Student: What surface of the target does this nanobody cover?

Tutor: A patch made mostly of strands, with adjoining loops, on a DUF2642 domain-containing protein from Alicyclobacillaceae. Every structure and outcome here is computed, not measured.

Student: I'll number each chain sequentially, without an antibody scheme.

The target is: MDFGFMSNSVGKLIQVERGGPDKIKGKLLGIKGDHLAVETENGVVYVHTPHVKTISEPIVVEKQAENAEPAGVPAAPPVVLEADDFNSLIGQMEHKYVKINQGGPNALEGVVLLQREGVVTIVHKMKDYVHYPIYHIKTITWIINAMKQEEKKDDNKNAKNDNKKEDNK

The starting binder is: EVQLVESGGGLVQPGGSLRLSCAASGYTLSTSLVGWYRQAPGKGREFVAAINSDGGTLYADSVKGRFTISRDNSKNTVYLQMNSLRAEDTAVYYCAAFDRELGEFAYWGQGTQVTVSS

Predicted structure:
């Protein structure tokens, strides 16, 4: 699904999906023939466009669509992976810690080991090989600081939410 | 500068054993996810084994029960004990360490050759 007609919306806020676990709100960074790059508070989300049901553009201009952190926290530009198609994008995820999909029972985090024959293999929680058909992937996100978050959980045994760490961003 | 150096490769007959070592400088392996990968001639790189900071291990199906990954924190070294070697285990073996800040396996060794030949 090619959303190239939205080229004038690059750099602006968009919302993928109207609600539910697949909802993404963030700055549109780029458009390719079968995927989008969207900057969110949790990183750059790559959206596999065959799974997109809706994309919404606000009529009223949002003033703070980008990562405008205060002066006390230096903000690096987002790392955006460049690929001509989603299959090649997944190939660039090899050896990276990723989140597949946004939430719900289909969400999966782990280290990408390899891609072959339209299937990506993830090490989930160092316990499972998960063979994930790329066709079924709705979104993928390269997760930075994933192991640092695990150490902070040990220091706070009652924490139930994902804390954003002070040195992330 | 982070460096990973593999050693312990060589020529061995089928059914034999080798122990590979991955020694790190400039990086602490005890708090890292460390993996072994291998690449046979004319083939892509394949996952072999990994050990996480908590000591959890994972193995590719093709090596499970024959290979054992372990870590000696006092030497900042990760090992791959390879038993019951087969011809299909012939490859260059690479050690890699995950960098949490970069969110990827950022550090790779030069590789060590393992050849299983009758």
């Amino acid at each position: 699904m090619d959303f190239g007609f939205m080229s004038n919306s690059v750099g602006k806020l968009i919302q993928v999906e109207r609600g539910g676990p697949d909802k993404i709100k963030g700055k549109l960074l780029g458009i390719k023939g079968d995927h989008l790059a969207v900057e969110t508070e949790n990183g750059v989300v790559y959206v596999h466009t065959p799974h997109v049901k809706t994309i919404s553009e606000p009529i009223v201009v949002e003033k703070q669509a980008e990562n405008a952190e205060p002066a006390g926290v230096p903000a690096a530009p987002p790392v955006v992976l460049e690929a001509d198609d989603f299959n090649s994008l997944i190939g660039q995820m090899e050896h990276k810690y990723v989140k597949i999909n946004q939430g719900g029972p289909n969400a999966l985090e782990g280290v990408v080991l390899l891609q072959r024959e339209g299937v990506v293999t993830i090490v989930h929680k160092m316990k499972d090989y998960v063979h994930y058909p790329i066709y079924h992937i709705k979104t993928i996100t390269w997760i930075i600081n994933a192991m640092k978050q695990e150490e902070k959980k040990d220091d706070n045994k009652n924490a139930k939410n994902d804390n954003k760490k002070e040195d992330n961003k | 500068e982070v460096q990973l150096v593999e050693s312990g490769g060589g020529l061995v007959q089928p059914g034999g054993s080798l122990r590979l070592s991955c020694a790190a400088s400039g990086y602490t392996l005890s708090t890292s996810l460390v993996g072994w990968y291998r690449q046979a001639p004319g083939k892509g790189r394949e996952f072999v084994a990994a050990i996480n900071s908590d000591g959890g291990t994972l193995y590719a199906d093709s090596v499970k029960g024959r290979f054992t990954i372990s870590r000696d924190n006092s030497k900042n070294t990760v090992y791959l004990q390879m038993n019951s070697l087969r011809a299909e285990d012939t490859a260059v073996y690479y050690c890699a360490a995950f960098d949490r800040e970069l969110g990827e396996f950022a550090y790779w060794g030069q590789g060590t050759q393992v050849t299983v030949s009758s």

What happens with binder mutations Leu58 to Trp and Leu102 to Ile?

Tutor: Leu58, in the binding loop CDR2, rests against target Val123 and Tyr129, while Leu102 in CDR3 grazes target Trp142 and Ile144. Predicted affinity is lower, so the start remains our working design. No reliable pose emerges to show which mutation is responsible.

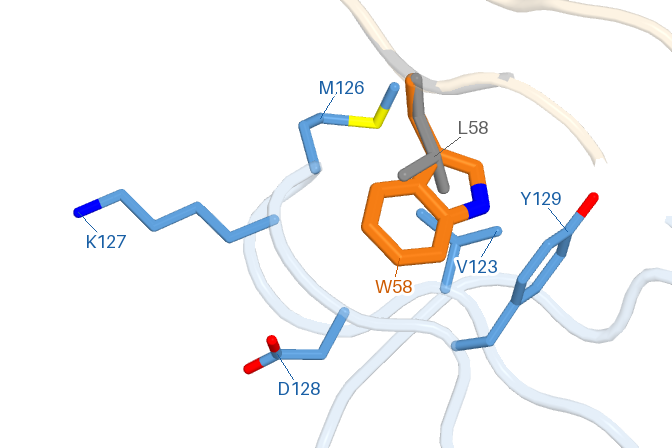
Leu58 to Trp, overlaid on the earlier pose near target Val123 and Tyr129, with the old side chain gray, the new one orange and target residues blue. Dashes in these pictures mark polar contacts in a single prediction; the text follows the consensus of the predictions, so the two can differ.

Student: And Arg100 to Glu?

Tutor: This CDR3 arginine lies against target Met147. Computed binding is essentially unchanged, and the mutation is set aside. Glutamate only brushes target Met126, although CDR2 gains hydrogen bonds. The positive charge seems dispensable.

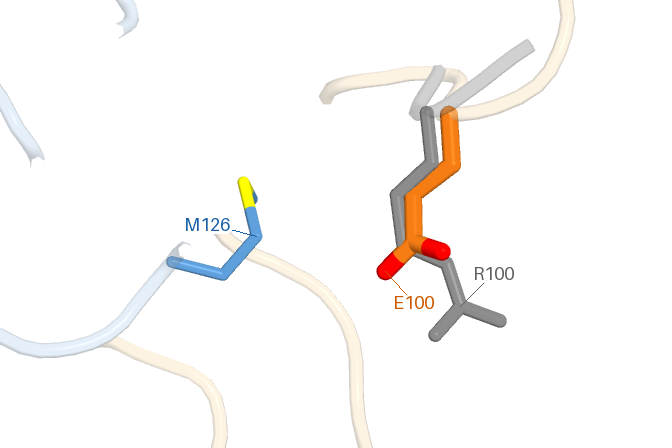
Arg100 to Glu in the new pose, with target Met126.

Student: What about Asn52 to Ser with Glu101 to Pro?

Tutor: Asn52 in CDR2 leans on target Met126; Glu101 in CDR3 skims target Ile144 and Asn145. The prediction is about level, so neither mutation stays. Both new residues make only light contact, and framework Tyr37 gains a hydrogen bond to target His95, perhaps offsetting the lost packing.

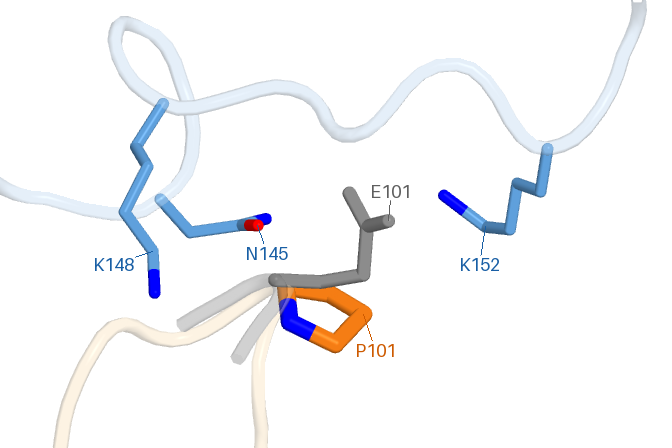
Glu101 to Pro in the new pose, with target Asn145 and Lys148.

Student: Suppose we combine Asn52 to Thr, Ser53 to Thr, Arg100 to Glu and Glu104 to Gly.

Tutor: Asn52 and Arg100 meet the target methionines just mentioned, Ser53 has no stable partner, and Glu104 in CDR3 forms a salt bridge with target Lys96. This variant comes out ahead in the prediction and becomes the working design. Thr52 nestles against target Met126, Lys127 and Tyr129, and binder Ala50 gains contacts with target Leu113 and Tyr129. A snugger CDR2 may outweigh the lost salt bridge, but no single mutation can take the credit.

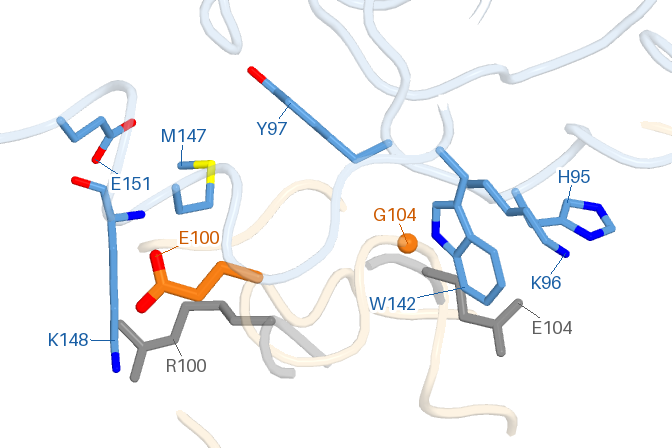
Arg100 to Glu and Glu104 to Gly, with target Lys96, Tyr97 and Met147.

Student: From there, what do Thr57 to Phe, Leu58 to Gln, Glu100 to Met and Glu101 to Ser do?

Tutor: Thr57 grazes target Tyr129, which Leu58 holds through packing and a backbone hydrogen bond. Glu100 lightly touches the target around Met147, and Glu101 pairs with the charge of target Lys148. The predicted loss is large, and all four are dropped. Losing the leucine's packing or the salt bridge could matter, but there is no trustworthy pose to check.

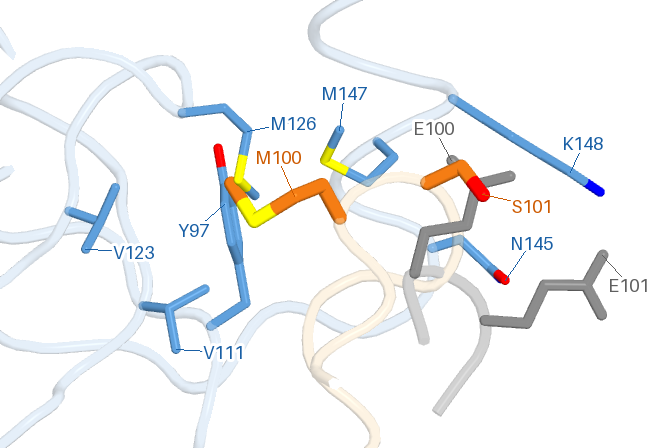
Glu100 to Met and Glu101 to Ser, overlaid on the earlier pose with target Asn145, Met147 and Lys148.

Student: How about Ile51, Thr53 and Leu58 each to Phe, plus Gly104 to Thr?

Tutor: Leu58 sits on target Tyr129. The others make glancing target contacts: Ile51 with Tyr129, Thr53 with Met126, and Gly104 with His95 through Tyr97. Computed binding goes down sharply, so the working design stands. The pose is uncertain, though three new rings might overcrowd CDR2.

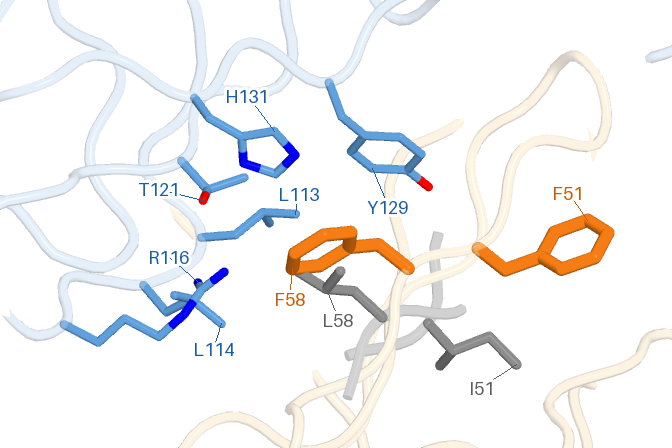
Leu58 to Phe and Ile51 to Phe, with target Leu113, Tyr129 and His131.

Student: And Gly56 to Arg with Asp99 to Ser?

Tutor: The backbone of Gly56 in CDR2 hydrogen-bonds to target Tyr129; Asp99 in CDR3 has no lasting target contact. The pair brings a predicted gain, and both carry forward. Arg56 keeps that bond and adds a salt bridge to target Asp128, while Ser99 still has no steady partner. The charge pairing is a plausible cause, though serine could affect CDR3's shape.

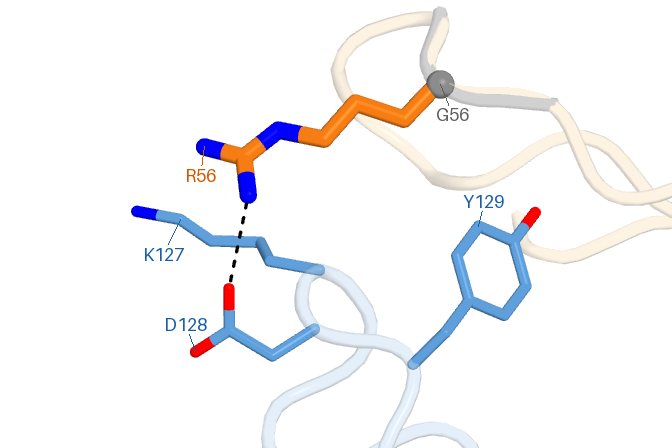
Gly56 to Arg in the new pose, with target Lys127, Asp128 and Tyr129.

Student: What does Leu33 to Val do alone?

Tutor: Leu33 in CDR1 contacts a hydrophobic target cluster: Val111, Val123 and Met126. Predicted affinity is higher, so valine joins the working design. It retains Val123 and Met126 but gives up Val111, and binder Leu58 loses its hydrogen bond. Those losses don't explain the gain; perhaps the shorter side chain fits more easily.

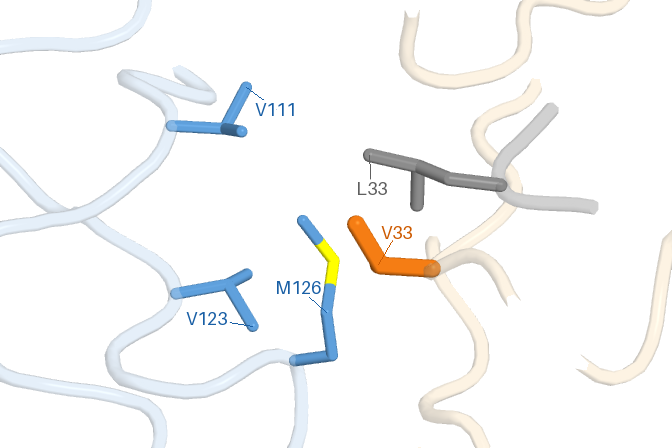
Leu33 to Val, with target Val111, Val123 and Met126.

Student: And Glu101 to Leu?

Tutor: By now Glu101 only skims target Ile144 and Asn145. The mutation is predicted to be harmless, but offers no advantage and isn't kept. Leucine skims the same residues, suggesting a peripheral position with little to bury.

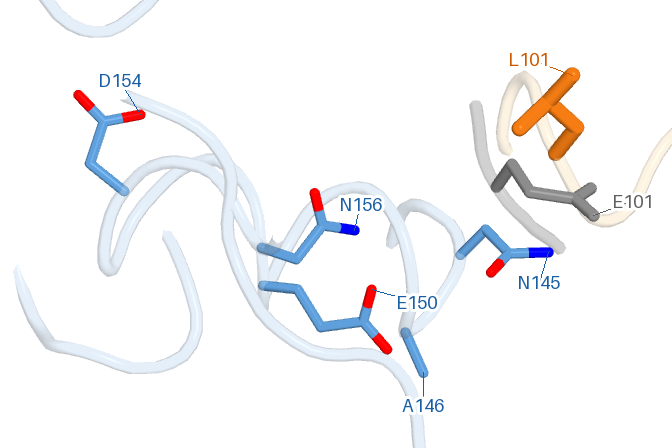
Glu101 to Leu, with target Asn145 and Ala146.

Student: What about Thr52 to Lys?

Tutor: Thr52 is tucked against target Met126, Lys127 and Tyr129. The variant falls far behind in the prediction and is discarded. No dependable pose results, but a long, positive side chain may fit poorly beside Lys127, where the smaller, neutral Asn, Ser and Thr are accommodated.

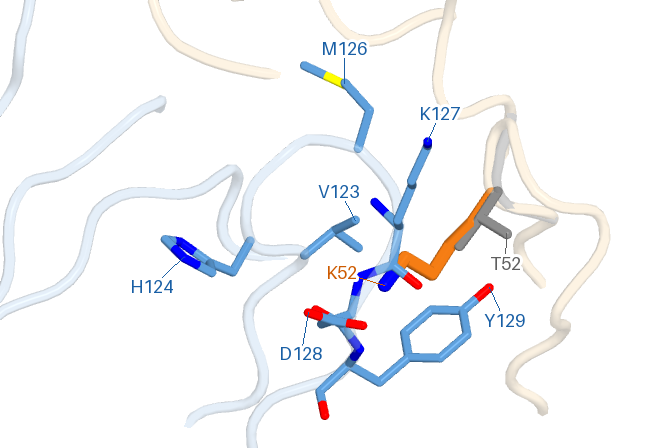
Thr52 to Lys, overlaid on the earlier pose with target Met126, Lys127 and Tyr129.

Student: How do Thr31 to Ile, Arg56 to Lys, Glu101 to Gln and Leu102 to Ile fare together?

Tutor: Arg56 engages target Lys127, Asp128 and Tyr129. Thr31 in CDR1 brushes target Met126, and the other two graze the region around target Ile144. Computed binding holds about steady, and none is adopted. Lys56 preserves the salt bridge, so either positive residue may serve. Some CDR3 contacts disappear without an evident net cost.

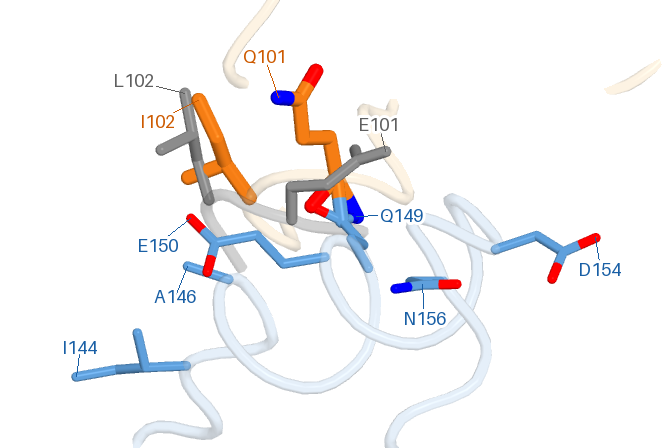
Glu101 to Gln and Leu102 to Ile, with target Ile144 and Ala146.

Student: And Val33 to Pro?

Tutor: Val33 rests on target Val123 and Met126. Predicted affinity is much lower, so valine stays. Proline touches the same pair, but binder Arg56 loses its packing against target Lys127 and Glu100 its backbone bond to target Asn145, although Leu58 regains its hydrogen bond. Proline restricts the backbone and lacks an amide hydrogen, which may disturb the neighboring loops.

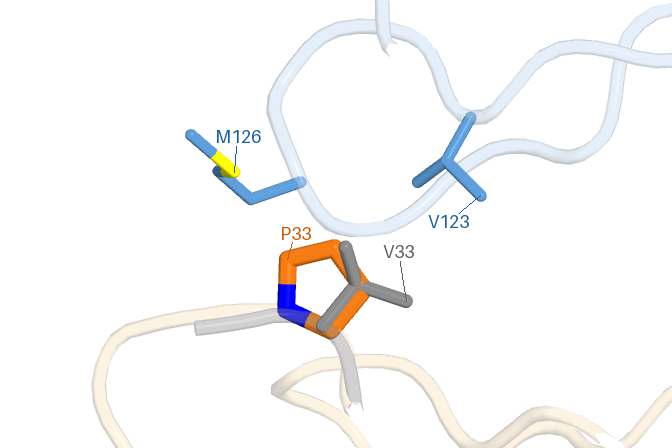
Val33 to Pro, with target Val123 and Met126.

Student: What happens with Glu100 to Leu?

Tutor: Glu100 has that backbone-to-backbone bond with target Asn145. Computed binding goes down, and glutamate is retained. Leucine settles against target Tyr97 instead, possibly drawing the loop away from its backbone partner.

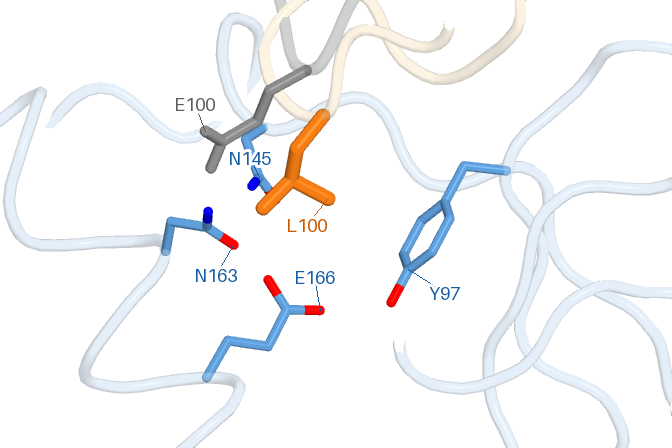
Glu100 to Leu in the new pose, with target Tyr97 and Asn145.

Student: And Thr57 to Tyr with Phe98 to Tyr?

Tutor: Thr57 hardly reaches target Tyr129, whereas Phe98 in CDR3 presses against target Tyr97, Val111 and Met126. The pair is predicted to be very harmful and is left out. Both tyrosines keep those partners, but the binder shifts, losing hydrogen bonds to target Asn145 and Trp142. A hydroxyl in hydrophobic surroundings at 98 could be responsible, as could bulk at 57.

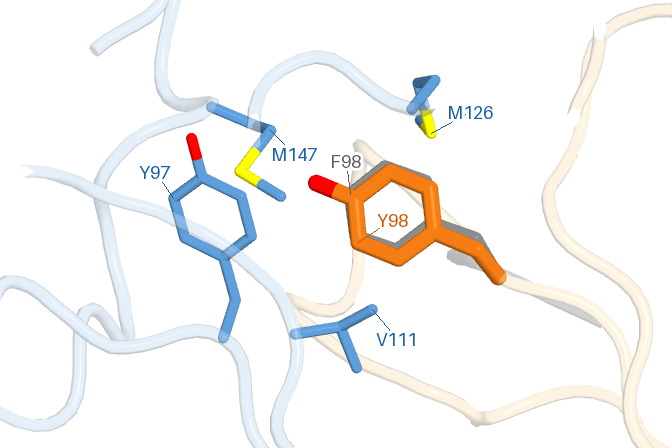
Phe98 to Tyr in the new pose, with target Tyr97, Val111 and Met126.

Student: How about Ser32 to Ala?

Tutor: Ser32 in CDR1 makes only faint contact with target Met126. There is a large predicted loss, so serine remains. Alanine makes the same faint contact, yet CDR3 loses its backbone bonds to target Asn145 and Trp142. The hydroxyl may support the binder's own loop structure; the local contact doesn't explain the result.

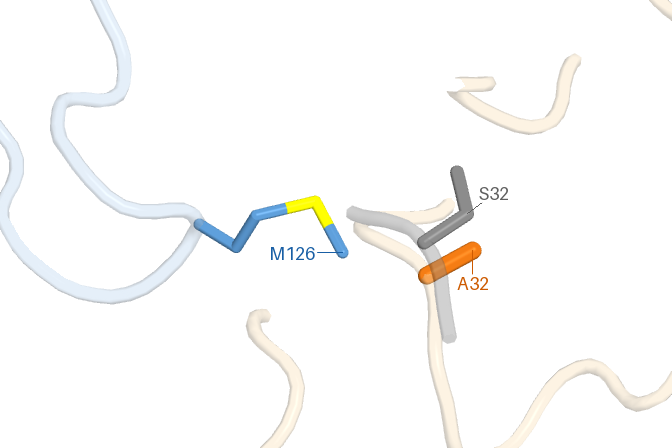
Ser32 to Ala, with target Met126.

Student: And Leu58 to Phe with Phe98 to Thr?

Tutor: Leu58 lies on target Tyr129, and Phe98 on target Tyr97, Val111 and Met126. This variant comes out far behind in the prediction and isn't kept. Phe58 additionally reaches target Leu114, Thr121 and His131, but the pose moves, and target Tyr97 loses both its packing with position 98 and its backbone bond to binder Gly103. Extra contact at one loop may come at another's expense.

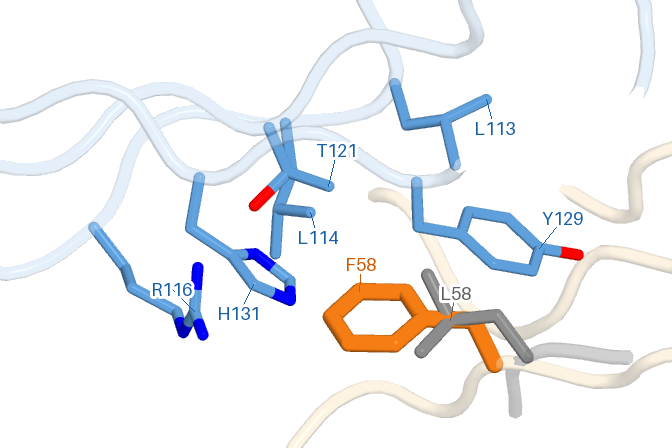
Leu58 to Phe, with target Leu114, Thr121, Tyr129 and His131.

Student: Which design is best overall?

Tutor: The one carrying Leu33 to Val, Asn52 to Thr, Ser53 to Thr, Gly56 to Arg, Asp99 to Ser, Arg100 to Glu and Glu104 to Gly. Its predicted affinity is far higher than the start's, with a confidently modelled interface.

Its sequence is: EVQLVESGGGLVQPGGSLRLSCAASGYTLSTSVVGWYRQAPGKGREFVAAITTDGRTLYADSVKGRFTISRDNSKNTVYLQMNSLRAEDTAVYYCAAFSEELGGFAYWGQGTQVTVSS

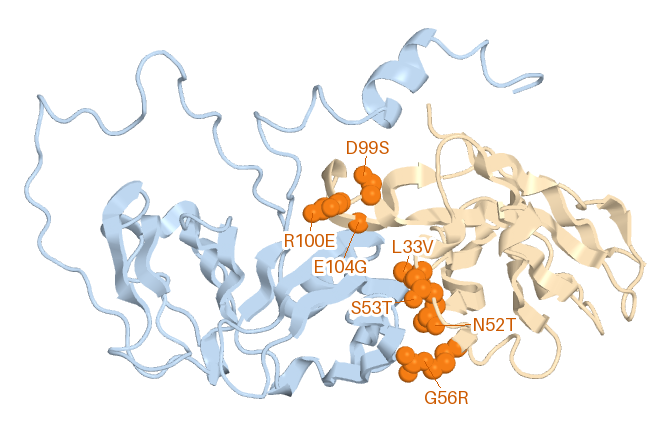
The final complex, with the target pale blue, the binder pale orange and side chains that differ from the start as orange spheres.

Student: So what does this target want from a binder?

Tutor: The predictions favor hydrophobic cover for target Val111, Leu113, Val123 and Met126, supplied by binder Val33, Phe47, Ala50, Phe98 and Phe105. Framework Tyr37 and Trp108 meet target His95, while the backbones of binder Phe105, Gly103 and Glu100 pair with target His95, Tyr97 and Asn145, respectively. Along target Met126 through Tyr129, the favored CDR2 has a compact residue at 52, a positive one at 56 facing Asp128, and leucine at 58.

Binder position 101 looks tolerant. The predictions disfavor lysine at 52, proline at 33, leucine at 100 and removing Ser32's hydroxyl. Every variant replacing Thr57, Leu58 or Phe98 also shows a predicted loss, though none of those mutations appears alone.